Designing a Nanobody Against a CRM Domain-Containing Protein

Let's begin with a tryptophan. It sits on a strand of our target, a CRM domain-containing protein, and offers a broad aromatic surface to the nanobody we are going to mutate. Everything I say about structures and binding comes from computational prediction, with nothing measured.

Here is the target: MTDADLRAEAHDLDVTVWVGKGGIEPVIDECNDQLAARDLVKVKFLRAARGGTTVEDLAEDLAEATSADLIETRGNTAVLHR

And here is our starting binder: EVQLVESGGRLVRTGGSLRLSCAASGFTVSSTANGWFRQAPGKEREVVAAISAGEGITTHASFVKGRFTISRDNAKNTVYLQMNSLKPEDTAVYYCAALLRAYGSGGDYIDYWGQGTQVTVSS

Folding the sequences together gives this model.
């Protein structure tokens, strides 16, 4: 699957993981489980999660914690691929 | 037009169980991602659980894993949070939320929130 194909698929993907004020820590295990079962996982970062940081930084941290590639950040969402 | 109404919050004893309901109107719950959040006194609102549009893939925060279960009844257009093995630290106002795609906004989401329902867990 090309990068263009991945980004097209990512655009229509449903959000399955939400990140709030607690940051990424509470959802790492669930995100790992989803990445093991699916090609792509879309994450929504709520305003409370972004206080003092950016969606890009949170998404990079989550990708690192889940050993995934960050495909896209958009509209306070990110898509991960493993 | 879009409305989320939580109900079911009450006082329960430690170890007890409670089921919260979130009745949705103005949209179809199976077409949106929905979630439960909570806010304890003096703390910020945190994610408890979420369920995706379509397939209904669920995610639970680690601090409630094994105790709380999010679910959805499409026929009743309602999202639930089953809360078991309740602890005093679960005391909070619980909020239901939905993510709707913003029409014409290039893939952004608008989050809608209910008014909250109080859950109090006594020792």
């Amino acid at each position: 699957m090309t990068d263009a194909d991945l980004r097209a698929e990512a655009h229509d993907l449903d959000v399955t993981v939400w990140v709030g004020k607690g940051g990424i820590e509470p959802v790492i295990d669930e995100c790992n489980d989803q990445l093991a079962a699916r090609d792509l996982v879309k994450v929504k970062f709520l305003r409370a999660a972004r206080g003092g940081t950016t969606v890009e930084d949170l998404a990079e941290d989550l990708a690192e914690a889940t050993s995934a590639d960050l495909i896209e950040t958009r509209g306070n969402t990110a898509v991960l691929h493993r | 037009e879009v409305q989320l109404v939580e109900s079911g919050g009450r006082l329960v004893r430690t170890g007890g169980s409670l089921r919260l309901s979130c009745a949705a109107s103005g949209f179809t719950v199976s077409s949106t991602a929905n979630g439960w959040f909570r806010q304890a006194p003096g703390k910020e609102r945190e994610v408890v659980a979420a369920i995706s549009a379509g397939e209904g893939i669920t995610t639970h925060a680690s601090f409630v894993k094994g105790r709380f279960t999010i679910s959805r009844d499409n026929a009743k257009n309602t999202v639930y949070l089953q809360m078991n093995s309740l602890k005093p630290e679960d005391t909070a106002v619980y909020y239901c939320a939905a993510l709707l795609r913003a029409y014409g906004s290039g893939g952004d989401y608008i989050d809608y929130w209910g008014q909250g329902t109080q859950v109090t867990v006594s020792s």

I number each chain sequentially, without an antibody scheme. Our tryptophan is target Trp18, initially surrounded by binder Ala33, Phe37, Val47, Ala50, Ala97 and Leu99. Each mutant is made from, and compared with, the best binder so far, which I call the parent sequence.

1. We start in CDR3, with serine in place of Arg101 and arginine in place of Gly107. Arg101 hydrogen-bonds to the backbone of target Leu13, near the like-charged Lys42, while Gly107 grazes target His11. If these mutations are introduced, binding is predicted to weaken. No reliable pose emerges, so I cannot blame either one.

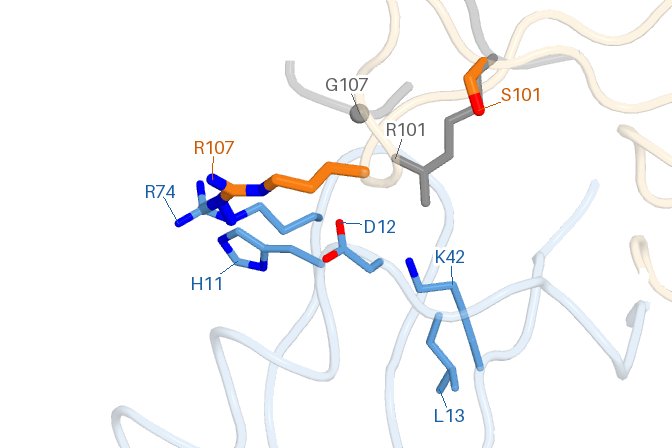
Serine in place of Arg101 and arginine in place of Gly107, with old side chains gray, new ones orange, and target residues including His11, Leu13, Lys42 and Arg74 blue. Throughout, dashed lines are the polar contacts of just the one model drawn; only those that persist from model to model count as bonds in the text.

2. Now take glutamine in place of Thr59 in CDR2, with aspartate in place of Gly107. On the target, Thr59 touches Glu30 and hydrogen-bonds to Gln34 and the Thr16 backbone; Gly107 just brushes His11. This mutant is predicted to gain affinity and becomes the parent sequence. Gln59 meets target Val17 and Glu30 and hydrogen-bonds to the Trp18 backbone. Binder Asp107 and Asp108 form salt bridges with target Arg74 and Lys44, respectively, although contact with target Pro26 is lost. Either mutation could explain the gain.

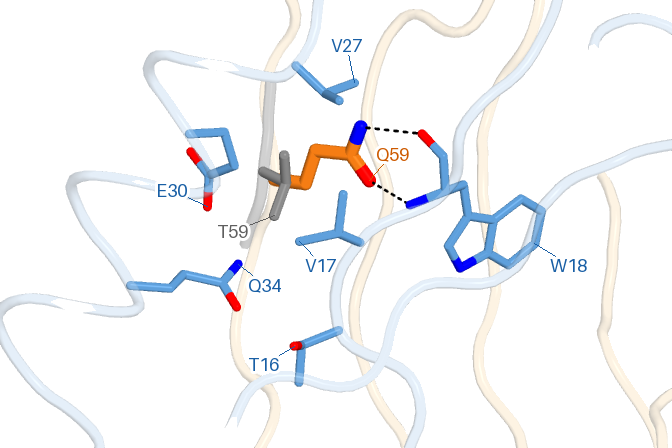
Glutamine in place of Thr59, with target Thr16, Val17, Trp18, Glu30 and Gln34.

3. Consider phenylalanine in place of Ser52, a CDR2 residue resting against target Thr16. The prediction here is tighter binding, and we carry the mutation forward. The ring spans target Val15, Thr16, Val17 and Trp18, probably burying a largely nonpolar stretch that serine is too small to cover.

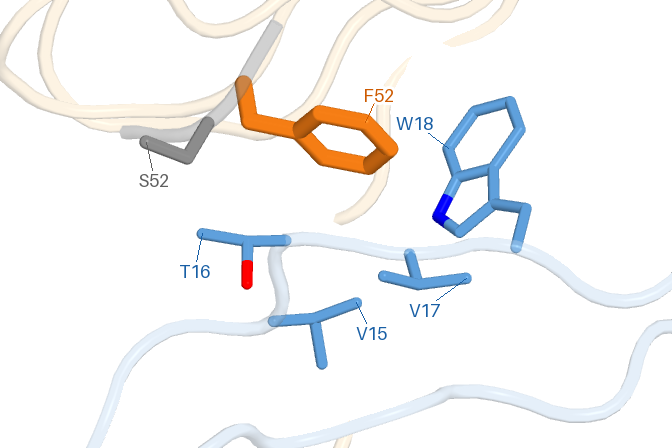
Phenylalanine in place of Ser52, with target Val15 through Trp18.

4. Next come asparagine in place of Ala33 and threonine in place of Asn34 in CDR1, plus glutamate in place of Asp111 in CDR3. Ala33 contacts target Trp18, Asn34 grazes it, and Asp111 forms a salt bridge with target Lys44. If we introduce all three, predicted binding improves, giving us a new parent sequence. Asn33 and Thr34 touch Trp18 much as their predecessors do, while Glu111 finds no lasting partner. The pose shifts, and binder Glu44 regains contact with target Lys21. The new seating may help, but no single mutation can take the credit.

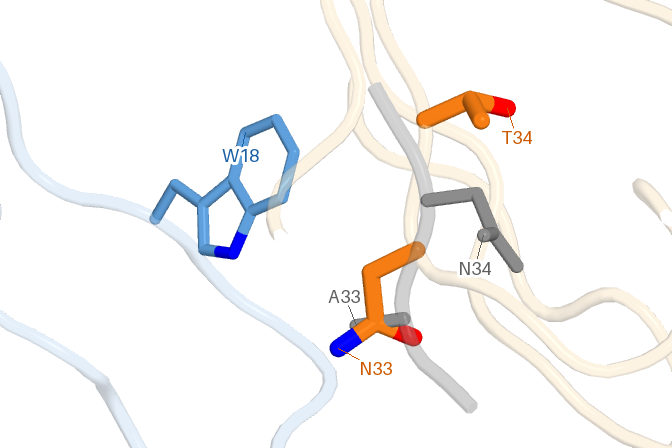
Asparagine in place of Ala33 and threonine in place of Asn34, with target Trp18.

5. We try valine in place of Asn33, isoleucine in place of Phe52 and histidine in place of Gln59. All three outgoing residues touch target Trp18, with Gln59 also bonding to its backbone. The mutant is predicted to lose a great deal of affinity. Its placement is too uncertain to tell us which contacts fail.

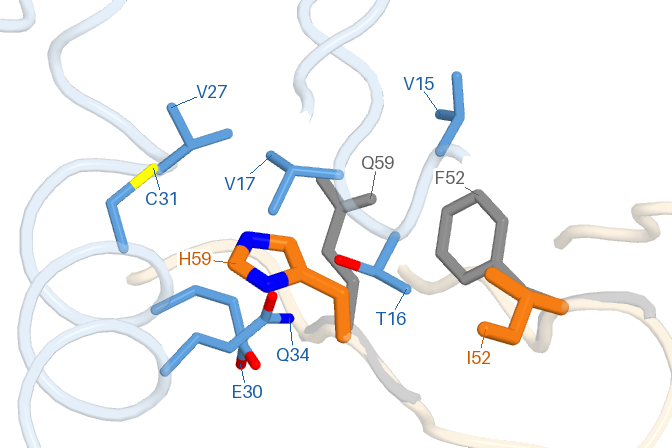
Histidine in place of Gln59 and isoleucine in place of Phe52, laid onto the earlier design's pose, with target residues including Val15, Thr16, Val17 and Glu30.

6. Here we have aspartate in place of Glu55 and leucine in place of Ile57 in CDR2, with valine in place of Tyr109 in CDR3. On the target, Glu55 pairs with Arg38, Ile57 touches Thr16, and Tyr109 lies against Lys44. For this combination, modelled binding is far looser, with no dependable pose. The shorter acid might struggle to reach Arg38, but that is only a guess.

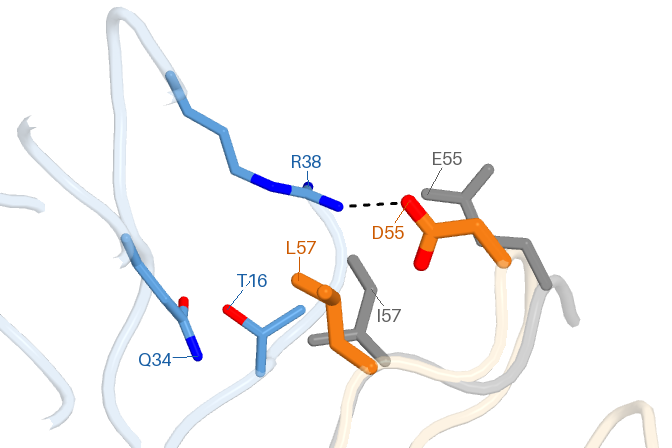
Aspartate in place of Glu55 and leucine in place of Ile57, with target Thr16, Gln34 and Arg38.

7. Suppose we restore asparagine in place of Thr34 and serine in place of Phe52. Thr34 skims target Trp18, and Phe52 covers target Val15 through Trp18. If both are restored, binding is expected to weaken sharply. Ser52 reaches only Thr16, the pose shifts, and contacts with target Pro26 and Asp33 are lost. Asn34 still skims Trp18, so, given mutant 3, I suspect the missing ring.

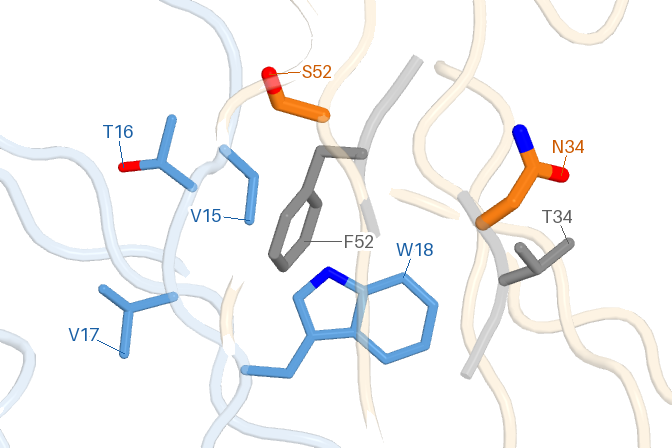
Asparagine in place of Thr34 and serine in place of Phe52, with target Val15 through Trp18.

8. What about tyrosine in place of Thr58? This CDR2 threonine makes only glancing contact with target Glu30 and Gln34. The mutant suffers a large loss of predicted affinity and cannot be placed with confidence. The contacts don't explain this, though the bulky ring might disturb CDR2 itself.

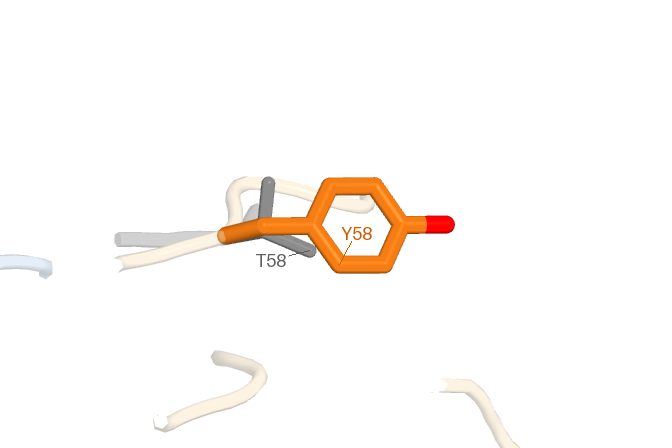
Tyrosine in place of Thr58, with no target residue near enough to draw.

9. Now we put histidine in place of Phe52, whose ring lies across target Val15 through Trp18. In this case, computed binding is much looser, and there is no trustworthy pose. Histidine is aromatic too, but smaller and more polar, so I infer that this patch prefers a large hydrophobic face.

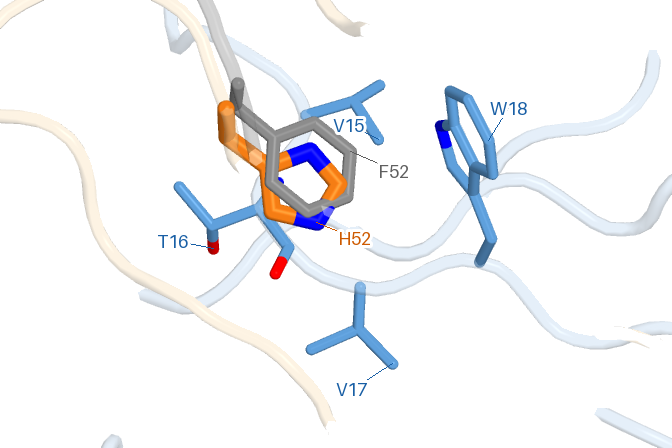
Histidine in place of Phe52, with target Val15 through Trp18.

10. Take threonine in place of Gln59, which touches target Val17, Trp18 and Glu30 and bonds to the Trp18 backbone. If this reversion is introduced alone, predicted binding weakens greatly. Thr59 keeps only the Glu30 contact. Glutamine's extra length probably carries its amide to a strand backbone position that threonine cannot reach.

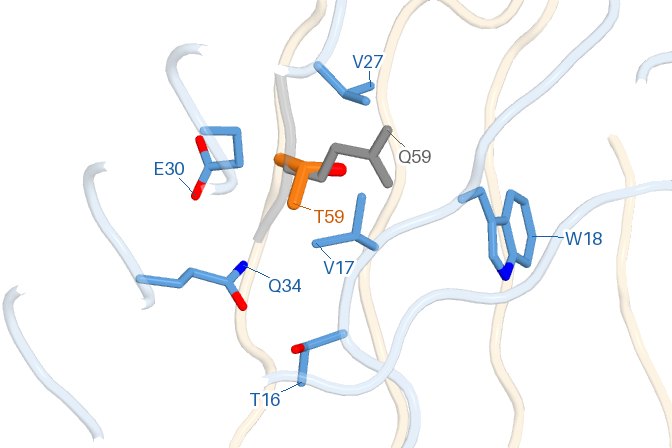
Threonine in place of Gln59, with target Thr16, Val17, Trp18, Glu30 and Gln34.

11. We also try phenylalanine in place of Gln59, the hydrogen-bond partner of target Trp18. This mutant is expected to lose much of its affinity. The ring contacts target Val17, Val27 and Glu30, but has no group to make the backbone bond. Nonpolar contact apparently cannot compensate.

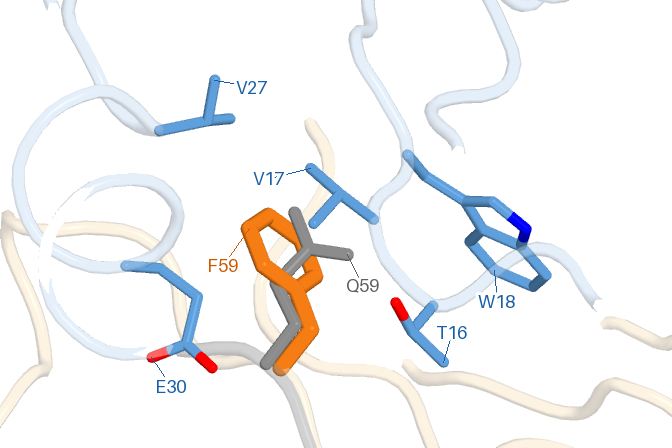
Phenylalanine in place of Gln59, with target Val17, Trp18, Val27 and Glu30.

12. Let's combine serine in place of Phe52 with threonine in place of Gln59, replacing two residues that contact target Val17 and Trp18. For this pair, the prediction is far looser binding. The binder shifts and recovers its starting contacts here: Ser52 meets target Thr16, while Thr59 touches target Glu30 and bonds to Gln34 and the Thr16 backbone. These seem a poor trade for the hold on Val17 and Trp18.

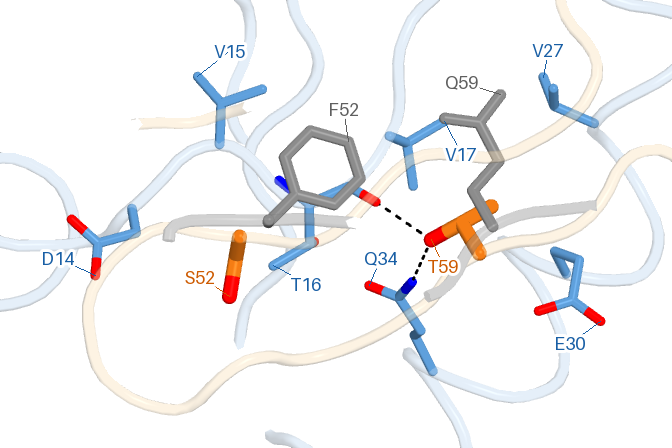
Serine in place of Phe52 and threonine in place of Gln59, with target residues including Thr16, Val17, Glu30 and Gln34.

13. Next is tyrosine in place of Gln59, which sits against target Val17, Trp18 and Glu30. If tyrosine goes in, modelled binding weakens severely, leaving no clear pose. Its hydroxyl can hydrogen-bond, but a rigid ring presumably cannot put it where the flexible glutamine puts its amide.

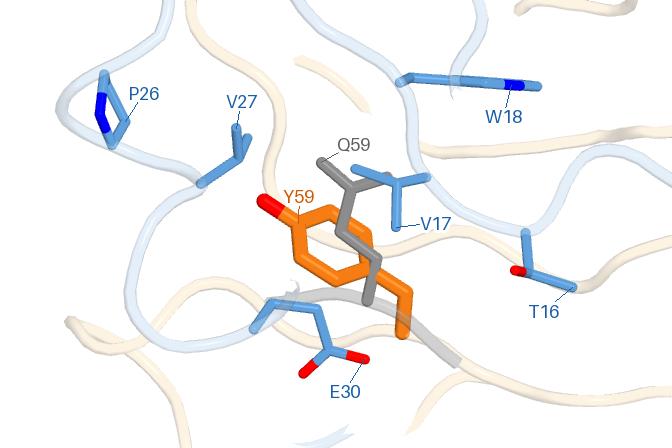
Tyrosine in place of Gln59, with target Val17, Trp18, Pro26, Val27 and Glu30.

14. Consider threonine in place of Phe52 and glutamate in place of Tyr109. The outgoing rings contact target Val15 through Trp18 and target Lys44, respectively. The mutant shows a steep fall in predicted affinity. Without a reliable pose, we cannot say whether glutamate pairs with the lysine. Losing Phe52 may be enough to explain the fall.

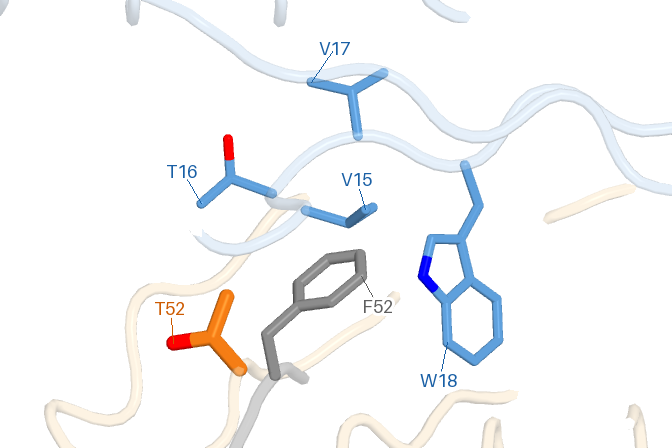
Threonine in place of Phe52, with target Val15 through Trp18.

15. Now we have tryptophan in place of Tyr109, the CDR3 ring beside target Lys44. Here, binding is predicted to be looser. Trp109 still rests against Lys44, so the contacts offer no explanation; the larger ring may simply fit less well.

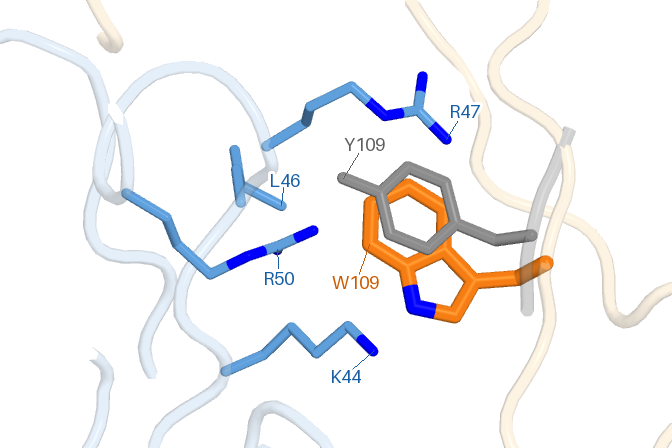
Tryptophan in place of Tyr109, with target Lys44, Leu46, Arg47 and Arg50.

16. We put glycine back in place of Asp107, which in the current parent sequence touches target Gly75. If we remove this side chain, computed binding weakens substantially. Gly107 has no stable contact, and elsewhere binder Ser62 and Lys65 release target Pro26 and Asp33. Aspartate may help seat the whole binder, or glycine may leave CDR3 too flexible.

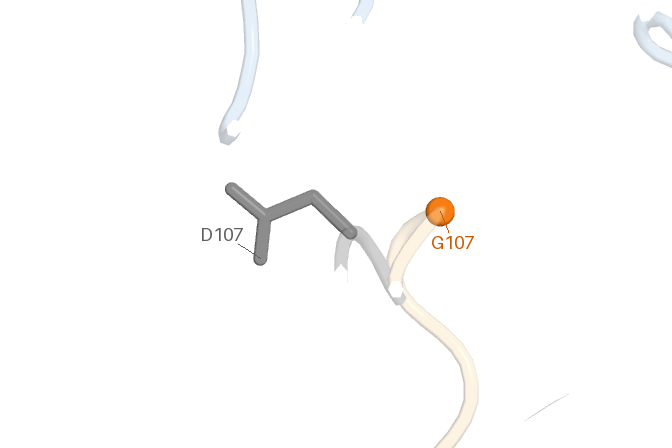
Glycine in place of Asp107, with the old binder laid onto the new pose and no target residue near enough to draw.

17. Take isoleucine in place of Thr34, which only brushes target Trp18. This mutant is predicted to keep roughly the affinity of the parent sequence, which we retain. Ile34 makes the same faint contact, suggesting that threonine's hydroxyl matters little here.

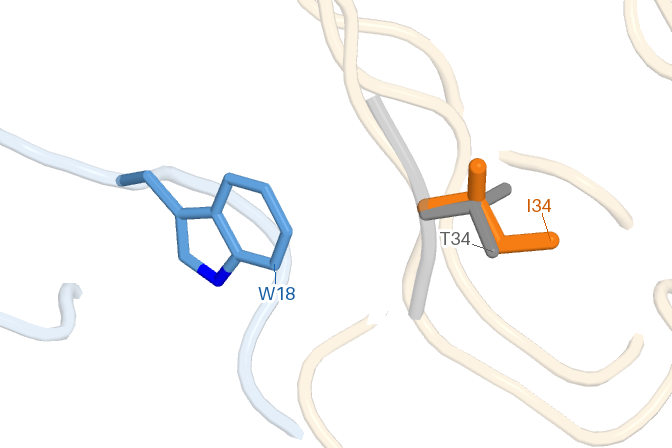
Isoleucine in place of Thr34, with target Trp18.

18. We combine serine in place of Thr34, isoleucine in place of Phe52 and, in CDR3, phenylalanine in place of Leu99. Phe52 and Leu99 press against target Trp18, while Thr34 grazes it. For this trio, expected binding is much looser, with no convincing pose. Removing one ring and adding another may spoil the fit around Trp18, though we cannot separate the effects.

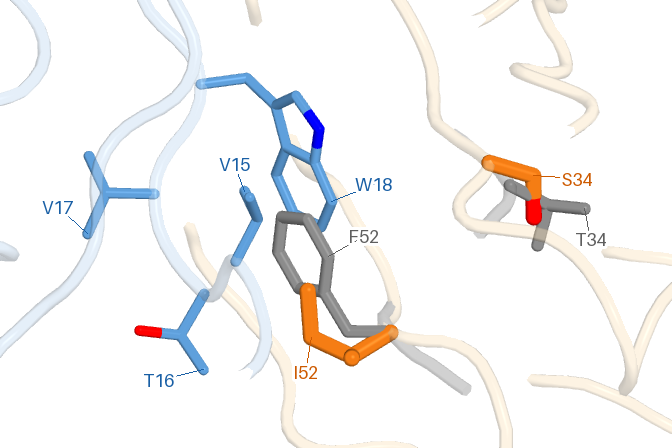
Serine in place of Thr34 and isoleucine in place of Phe52, with target Val15 through Trp18.

So our best design is mutant 4, carrying the accumulated changes Asn33, Thr34, Phe52, Gln59, Asp107 and Glu111. It is predicted to bind far better than the starting binder, with moderate confidence in the modelled interface.

Here is its sequence: EVQLVESGGRLVRTGGSLRLSCAASGFTVSSTNTGWFRQAPGKEREVVAAIFAGEGITQHASFVKGRFTISRDNAKNTVYLQMNSLKPEDTAVYYCAALLRAYGSGDDYIEYWGQGTQVTVSS

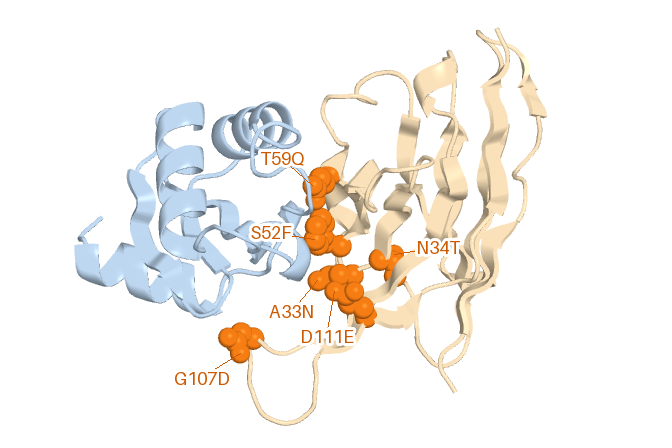
The whole final complex, with the target pale blue, the binder pale orange and side chains that differ from the start as orange spheres.

What does this target want? The predictions favor a binder that surrounds its Trp18 and engages the adjoining backbone. The clearest preferences are in CDR2: a large hydrophobic ring, phenylalanine, at position 52, and glutamine's long, flexible amide at 59 to reach the Trp18 backbone. Binder Asn33, Phe37, Ala50 and Leu99 complete the enclosure.

In CDR3, the predictions favor aspartate over glycine at 107, beside target Gly75, and tyrosine over tryptophan at 109, against target Lys44. Binder Glu44, Glu55 and Lys65 form modelled salt bridges with target Lys21, Arg38 and Asp33, respectively, although none is tested alone. Binder position 34 accepts either threonine or isoleucine.

As for what to avoid, the predictions argue against small or polar side chains at binder position 52, threonine or aromatic rings at 59, and tyrosine at 58, even though the threonine there hardly meets the target.